User: The target is a DUF3168 domain-containing protein from Pasteurella, possibly just one domain of it: MNLLNVFKSHVISSNLFSLFQVQLHQWKDNGDKKSEYIVFQNNGGTPIRDGLSSESYIIISIIGSAQSGYSVATKANELIEFVKKNAITEFGYIENMGGVPSPIFTSDNRMTMQLQFRIVHDN

My starting design is a 64-residue minibinder: NNIEGMSPKELKQYKLESLSSLARKFWREYAEARKRGDSIERIESLYSLAAQAHDIYYAVADSN

Modelled complex:
């Protein structure tokens, strides 16, 4: 199972990010400062216990346009609420770690927020 | 564990860790039951237990 892709599909199914560019593994900034991005990245995990389940960590970066900084925080809250209400899935049990973090700004002053999730999953 | 000596904050954290552990445990059992092809009643019961632990976790997390 490719957990990153399955988790991305789960989040995208919310329709919260329909106007965002969806990227995996790293943010690829095209230079268009009107674009908004949601980026899914593996952040490690423990191939822990028994062959029955594992724990994996995923970071979601929400990156605003030059004009939409306020929307990044709103989107972060909406994503956390979506996960709270849709945490039990066929591929895993999803937990948000740390809530809404302090924003990080790019060198050209676009707001970003990185959300952390732990997923208990099979295989 | 000294529950009688816990501060309110320590008690809250203890409850949260317990509920998170329980939700993960029931999800794991649910996944195993699906793989084994257990009865629909058992699969649904395990899902419900995971969901209850998850809901209680957030009720506790959102309280004082």
């Amino acid at each position: 199972m490719n957990l990153l892709n399955v988790f991305k599909s789960h989040v995208i199914s919310s329709n919260l990010f329909s106007l965002f560019q969806v990227q995996l593994h790293q943010w690829k900034d095209n230079g268009d400062k009107k674009s908004e991005y949601i980026v899914f990245q593996n952040n490690g995990g423990t191939p822990i216990r028994d062959g029955l389940s594992s724990e994996s960590y995923i970071i979601i970066s929400i990156i605003g346009s030059a004009q939409s900084g306020y929307s990044v925080a709103t989107k972060a809250n909406e994503l956390i609420e979506f996960v709270k209400k849709n945490a039990i899935t066929e591929f895993g049990y999803i937990e948000n770690m740390g809530g809404v973090p302090s924003p990080i700004f790019t060198s050209d002053n676009r707001m970003t927020m990185q959300l952390q999730f732990r997923i208990v999953h099979d295989n | 564990n000294n529950i009688e000596g816990m501060s309110p904050k320590e008690l809250k954290q203890y409850k949260l860790e317990s509920l998170s552990s329980l939700a993960r445990k029931f999800w794991r059992e649910y996944a195993e039951a699906r793989k084994r092809g257990d009865s629909i009643e058992r699969i649904e019961s395990l899902y419900s237990l995971a969901a209850q632990a998850h809901d209680i976790y957030y009720a506790v997390a959102d309280s004082n």

Where does it sit?

Model: Two binder helices lie against target strands bearing Tyr93, Glu95, Val120 and Asp122, the loop from Ala87 to Phe91, and helical Lys84. All structures and binding outcomes here are computational estimates, and none has been measured.

User: Do K35L and Y58W give better affinity than the starting design?

Model: No, predicted affinity is poorer. Binder Lys35, in helix 1, forms a salt bridge with target Asp122, which leucine cannot do. Tyr58, in helix 2, rests against target Lys84. The variant has no reliable placement, and either change could be responsible.

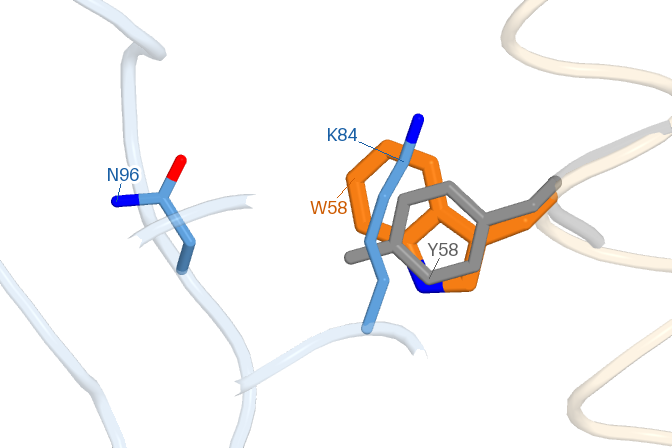
Y58W overlaid on the earlier pose near target Lys84 and Asn96, with the old side chain gray, the new orange and target residues blue. Each close-up shows one of several predicted models, with close polar atoms joined by dashes; the text follows the consensus of the predictions, so the two can differ.

User: Would you expect S20N, S21E, W27L and H54R to destabilise the complex?

Model: Yes, probably severely. Binder Trp27 spans the target's Phe91 to Tyr93 and Val120 to Asp122, while His54 and Ser20 hydrogen-bond to target Tyr93 and Glu95 respectively. Ser21 has no steady partner. Several contacts are disturbed together, and no dependable pose emerges.

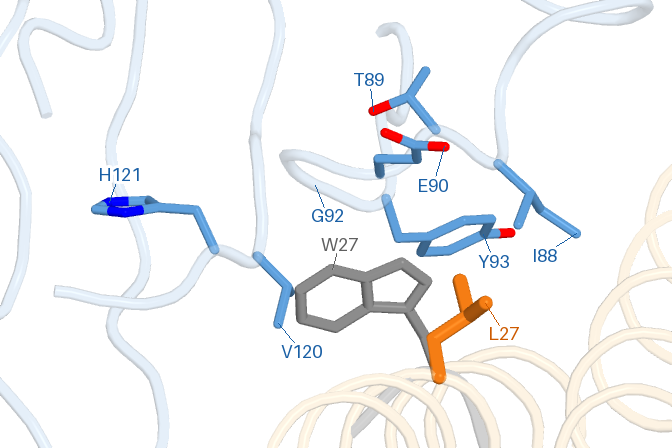
W27L overlaid on the earlier pose near target Thr89, Tyr93 and Val120.

User: How do S18I, W27Y, A50I and A51N look for binding?

Model: Poor; predicted binding deteriorates. The binder's Ser18 makes no lasting contact, and both alanines only graze target Ile88. Shrinking the Trp27 ring is a plausible cause, though it isn't isolated and the pose is uncertain.

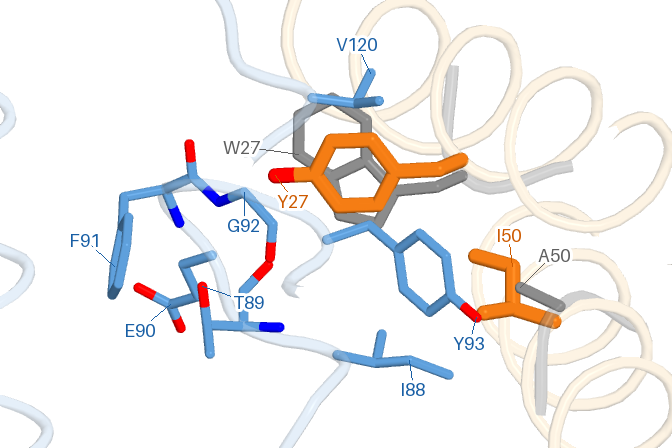
W27Y and A50I overlaid on the earlier pose near target Ile88 and Tyr93.

User: Does E29R improve affinity over the running best?

Model: No, computed affinity is far poorer, with no trustworthy pose. The change reverses a charge in helix 1, but binder Glu29 has no steady target partner, so contacts don't explain the loss.

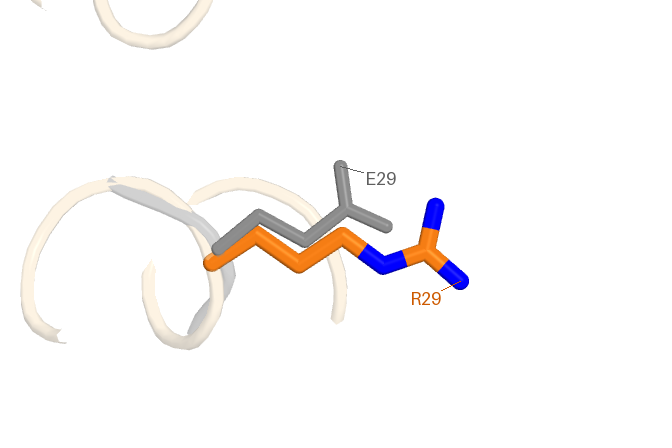
E29R overlaid on the earlier pose, with no target residue close enough to draw.

User: Would W27Y alone destabilise the complex?

Model: Yes, likely so, and its placement becomes uncertain. Binder Trp27 hydrogen-bonds to the backbone of target Thr89. Tyrosine is aromatic too, but probably cannot reproduce both that bond and the broad packing.

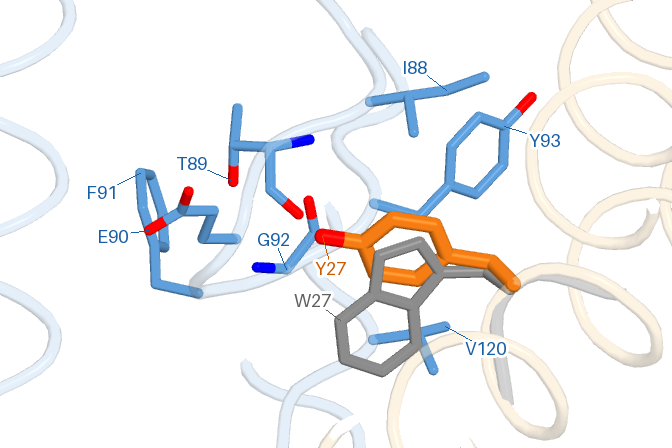
W27Y overlaid on the earlier pose near target Thr89, Tyr93 and Val120.

User: How do A23L, R24L, E32M and Y47K look?

Model: Unremarkable, with predicted binding about unchanged. Binder residues 23, 32 and 47 still touch target Tyr93, Leu52 and Ile88 respectively. Leu24 keeps target Val120, giving up the Glu95 salt bridge but also a like-charge encounter with Arg118. Binder Trp27 loses its hydrogen bond and some packing. Gains and losses may cancel, and the starting design stays.

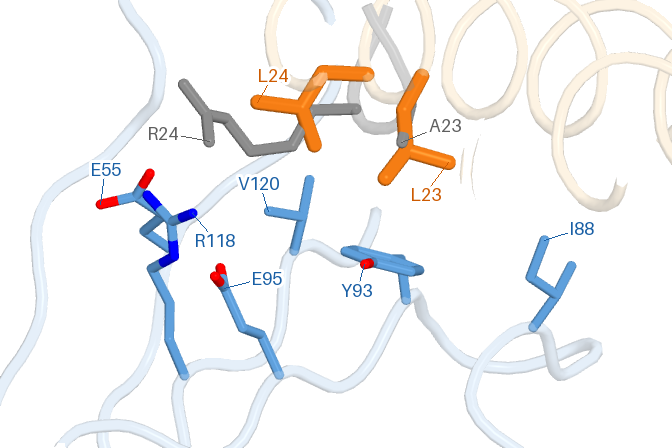
R24L and A23L near target Tyr93, Glu95, Arg118 and Val120.

User: Does H54I give better affinity?

Model: No, predicted affinity is much poorer, without a credible pose. Binder His54, in helix 2, hydrogen-bonds to target Tyr93 and the Lys84 backbone. Isoleucine's side chain can make neither bond, suggesting that this spot needs well-placed polar atoms.

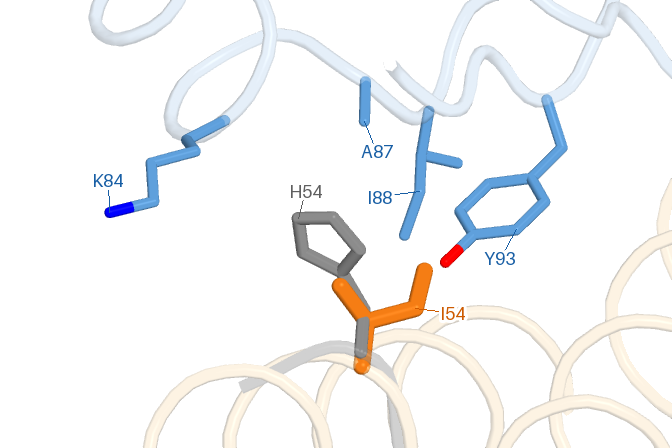
H54I overlaid on the earlier pose near target Lys84 and Tyr93.

User: Would you expect W27E to destabilise the complex?

Model: Yes, the prediction is a large destabilisation with no settled pose. Glutamate lacks the indole's surface and hydrogen-bond donor, and might bring negative charge near target Asp122.

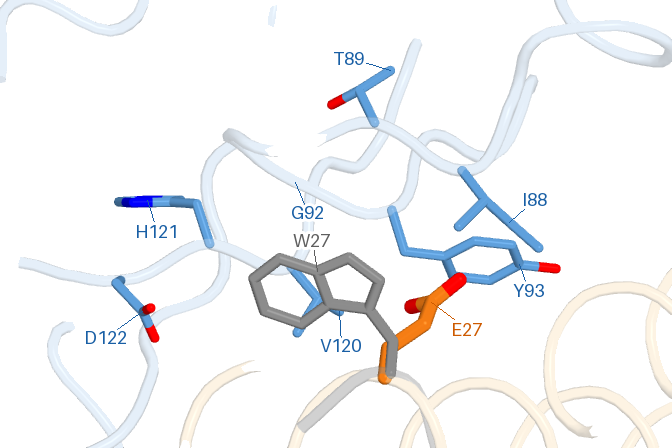
W27E overlaid on the earlier pose near target Tyr93, Val120 and Asp122.

User: How do A51K and A61L look for binding?

Model: Promising: predicted binding improves, and this becomes the running best. Both sit in helix 2. Binder Lys51 only brushes target Ile88, as alanine does, and position 61 stays without a steady partner, so contacts leave the gain unexplained.

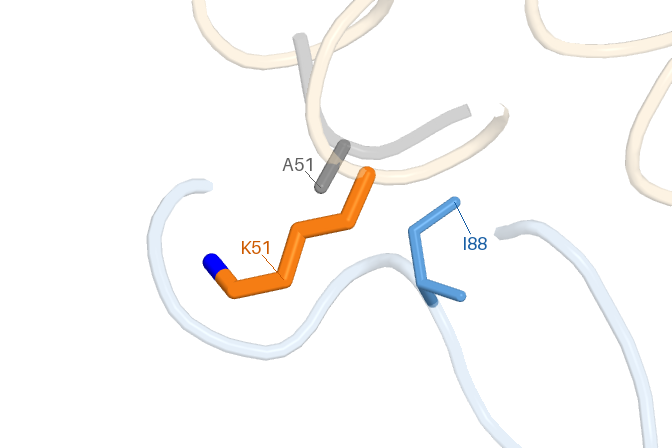
A51K beside target Ile88.

User: Does K35R give better affinity than the running best?

Model: Yes, far better predicted affinity, so it is carried forward. Binder Arg35 keeps the salt bridge with target Asp122, perhaps with better geometry from its broad guanidinium group. Nearby, binder Arg34 gains a salt bridge with target Glu90, and Arg28 shifts from target Ser53 and Glu55 to Ile48.

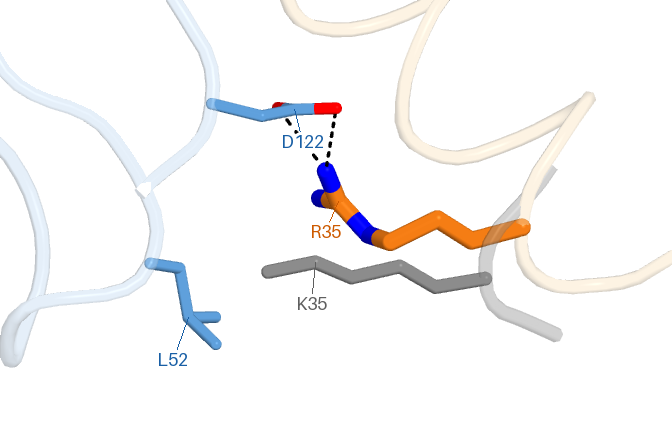
K35R near target Leu52 and Asp122.

User: Would S18I, R35K, S45F and A50L destabilise the complex?

Model: No, stability likely stays the same, and the running best stands. Binder Leu50 reaches target Ile88 and Tyr93, Lys35 still pairs with Asp122, and positions 18 and 45 make no steady contact. Added packing might offset losing arginine, but nothing separates the effects.

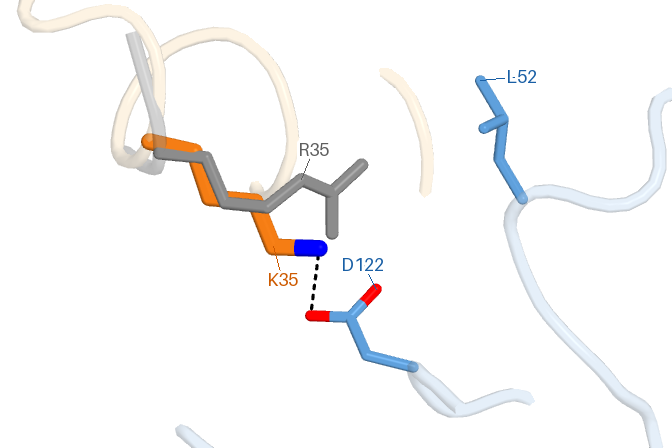
R35K near target Leu52 and Asp122.

User: How do F26L, R36K, S45E and A50L look?

Model: Promising: modelled binding improves, giving a new running best. Only binder Leu50 steadily touches the target, nestling against Ile88 and Tyr93 where alanine hardly reaches. Binder Arg24 and Arg28 also add contacts with target Arg118 and Ser53 respectively. Leucine suits that hydrophobic surface, but cannot take sole credit.

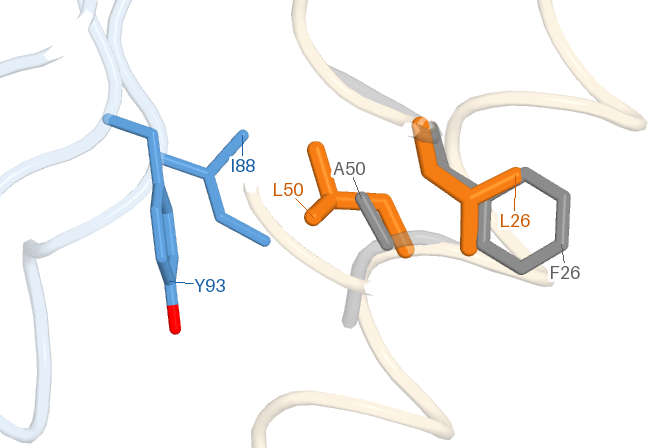
A50L and F26L near target Ile88 and Tyr93.

User: Do W27Q, A31H, H54R and Y58E raise affinity?

Model: No, expected affinity falls sharply, and the pose is unresolved. The binder loses the rings that meet target Tyr93 and Lys84, while histidine adds bulk where Ala31 skims target Asp122. The individual costs are unknown.

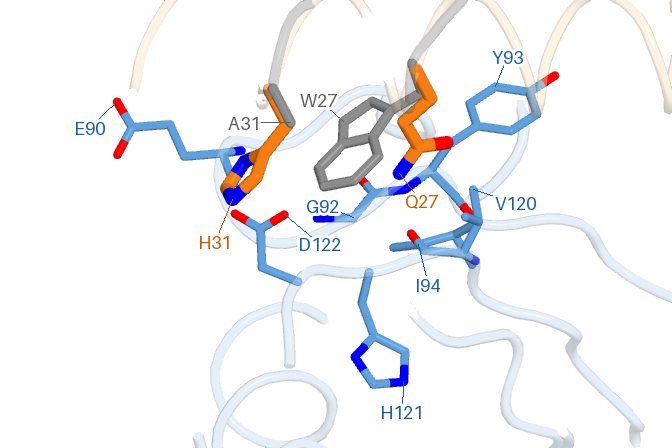
W27Q and A31H overlaid on the earlier pose near target Tyr93 and Asp122.

User: Would W27L by itself destabilise the complex?

Model: Yes, likely by a lot, with no reliable placement. Leucine is hydrophobic, but smaller than tryptophan and unable to donate the bond to target Thr89. Hydrophobicity alone seems insufficient.

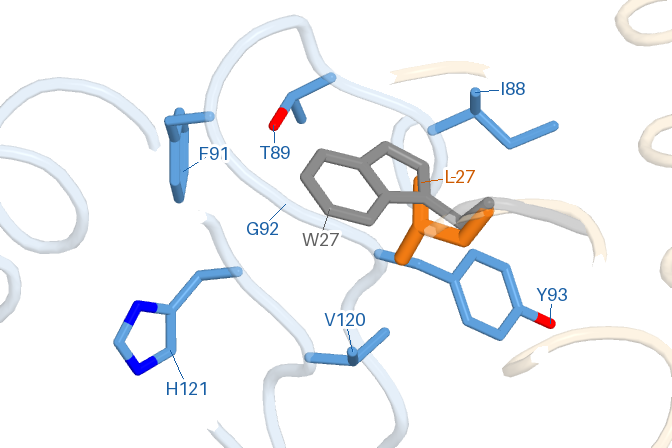
W27L overlaid on the earlier pose near target Thr89, Tyr93 and Val120.

User: How do R35Q and Y58R look for binding?

Model: Poor; computed binding weakens. Neutral binder Gln35 leaves target Asp122 for the Leu52 backbone, and Arg58 moves from target Lys84 to Lys85. Binder Arg34 picks up Asp122, but Trp27 loses its hydrogen bond. The interface appears to shift, and either change could drive that.

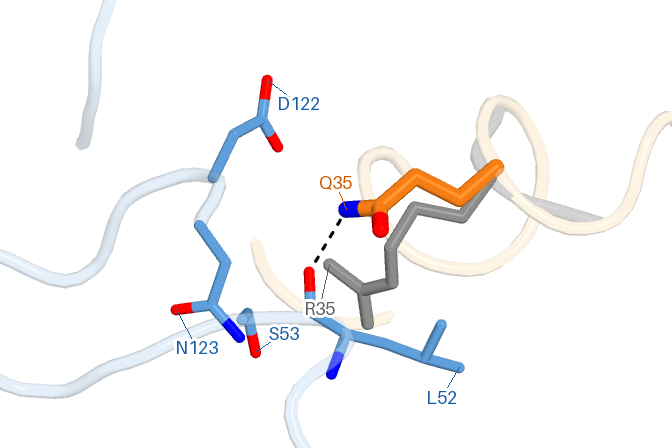
R35Q near target Leu52 and Asp122, with the old binder overlaid on the new pose.

User: Do R35K and A59E give better affinity?

Model: No, predicted affinity is about equal, so neither is kept. Binder Lys35 holds the salt bridge with target Asp122, and Glu59 finds no steady partner. Positive charge may be the main need here, with arginine's earlier advantage depending on context.

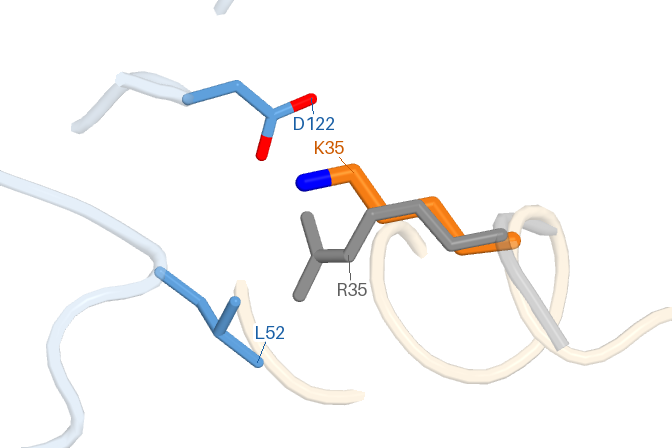
R35K beside target Asp122 and Leu52.

User: Would you expect R28N to destabilise the complex?

Model: Yes, it is likely destabilised. Binder Arg28 lies along target Ile48, Ser53 and Val120 and pairs with Glu55. Asparagine manages only a hydrogen bond to Ser53, so lost reach and charge probably explain the drop.

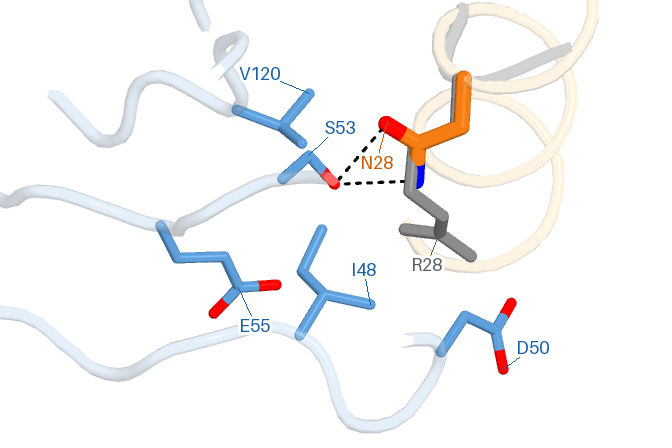
R28N near target Ile48, Ser53, Glu55 and Val120.

User: How do A23N and W27M look?

Model: Very poor; predicted binding deteriorates greatly, with no convincing pose. Polar asparagine replaces binder Ala23 against target Tyr93, and flexible methionine replaces the flat indole. Earlier rounds make losing Trp27 the likelier cause, though it isn't isolated.

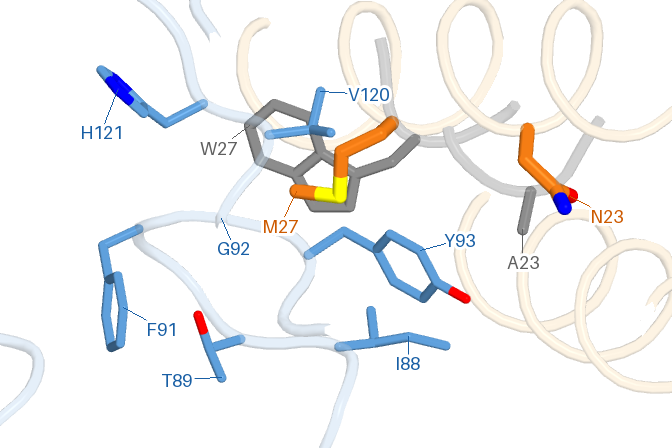
W27M and A23N overlaid on the earlier pose near target Tyr93 and Val120.

User: Which design comes out best, and what does this target want?

Model: The best carries F26L, K35R, R36K, S45E, A50L, A51K and A61L. It has a confidently modelled interface and far better predicted binding than the start.

Its sequence is: NNIEGMSPKELKQYKLESLSSLARKLWREYAEARRKGDSIERIEELYSLLKQAHDIYYAVLDSN

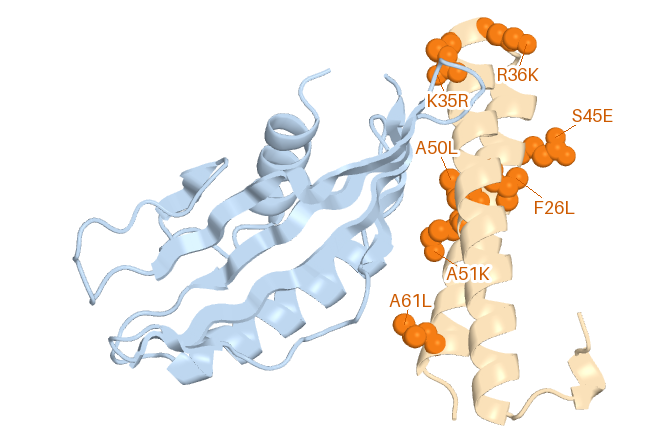
The final complex, with the target pale blue, the binder pale orange and side chains differing from the start as orange spheres.

The predictions favor tryptophan at binder position 27, covering target Tyr93 and Val120 and bonding to the Thr89 backbone, and histidine at 54, linking target Tyr93 and the Lys84 backbone. They favor long, positive side chains facing the target's acids: Arg28 for Glu55, Arg34 for Glu90, and arginine, or in some contexts lysine, at 35 for Asp122. Binder Leu50 against target Ile88 and Tyr93, and Tyr58 against Lys84, look useful, though neither is tested alone.

They argue against replacing binder Trp27, even with tyrosine, putting isoleucine at 54, shortening Arg28 to asparagine, or swapping Glu29 for arginine.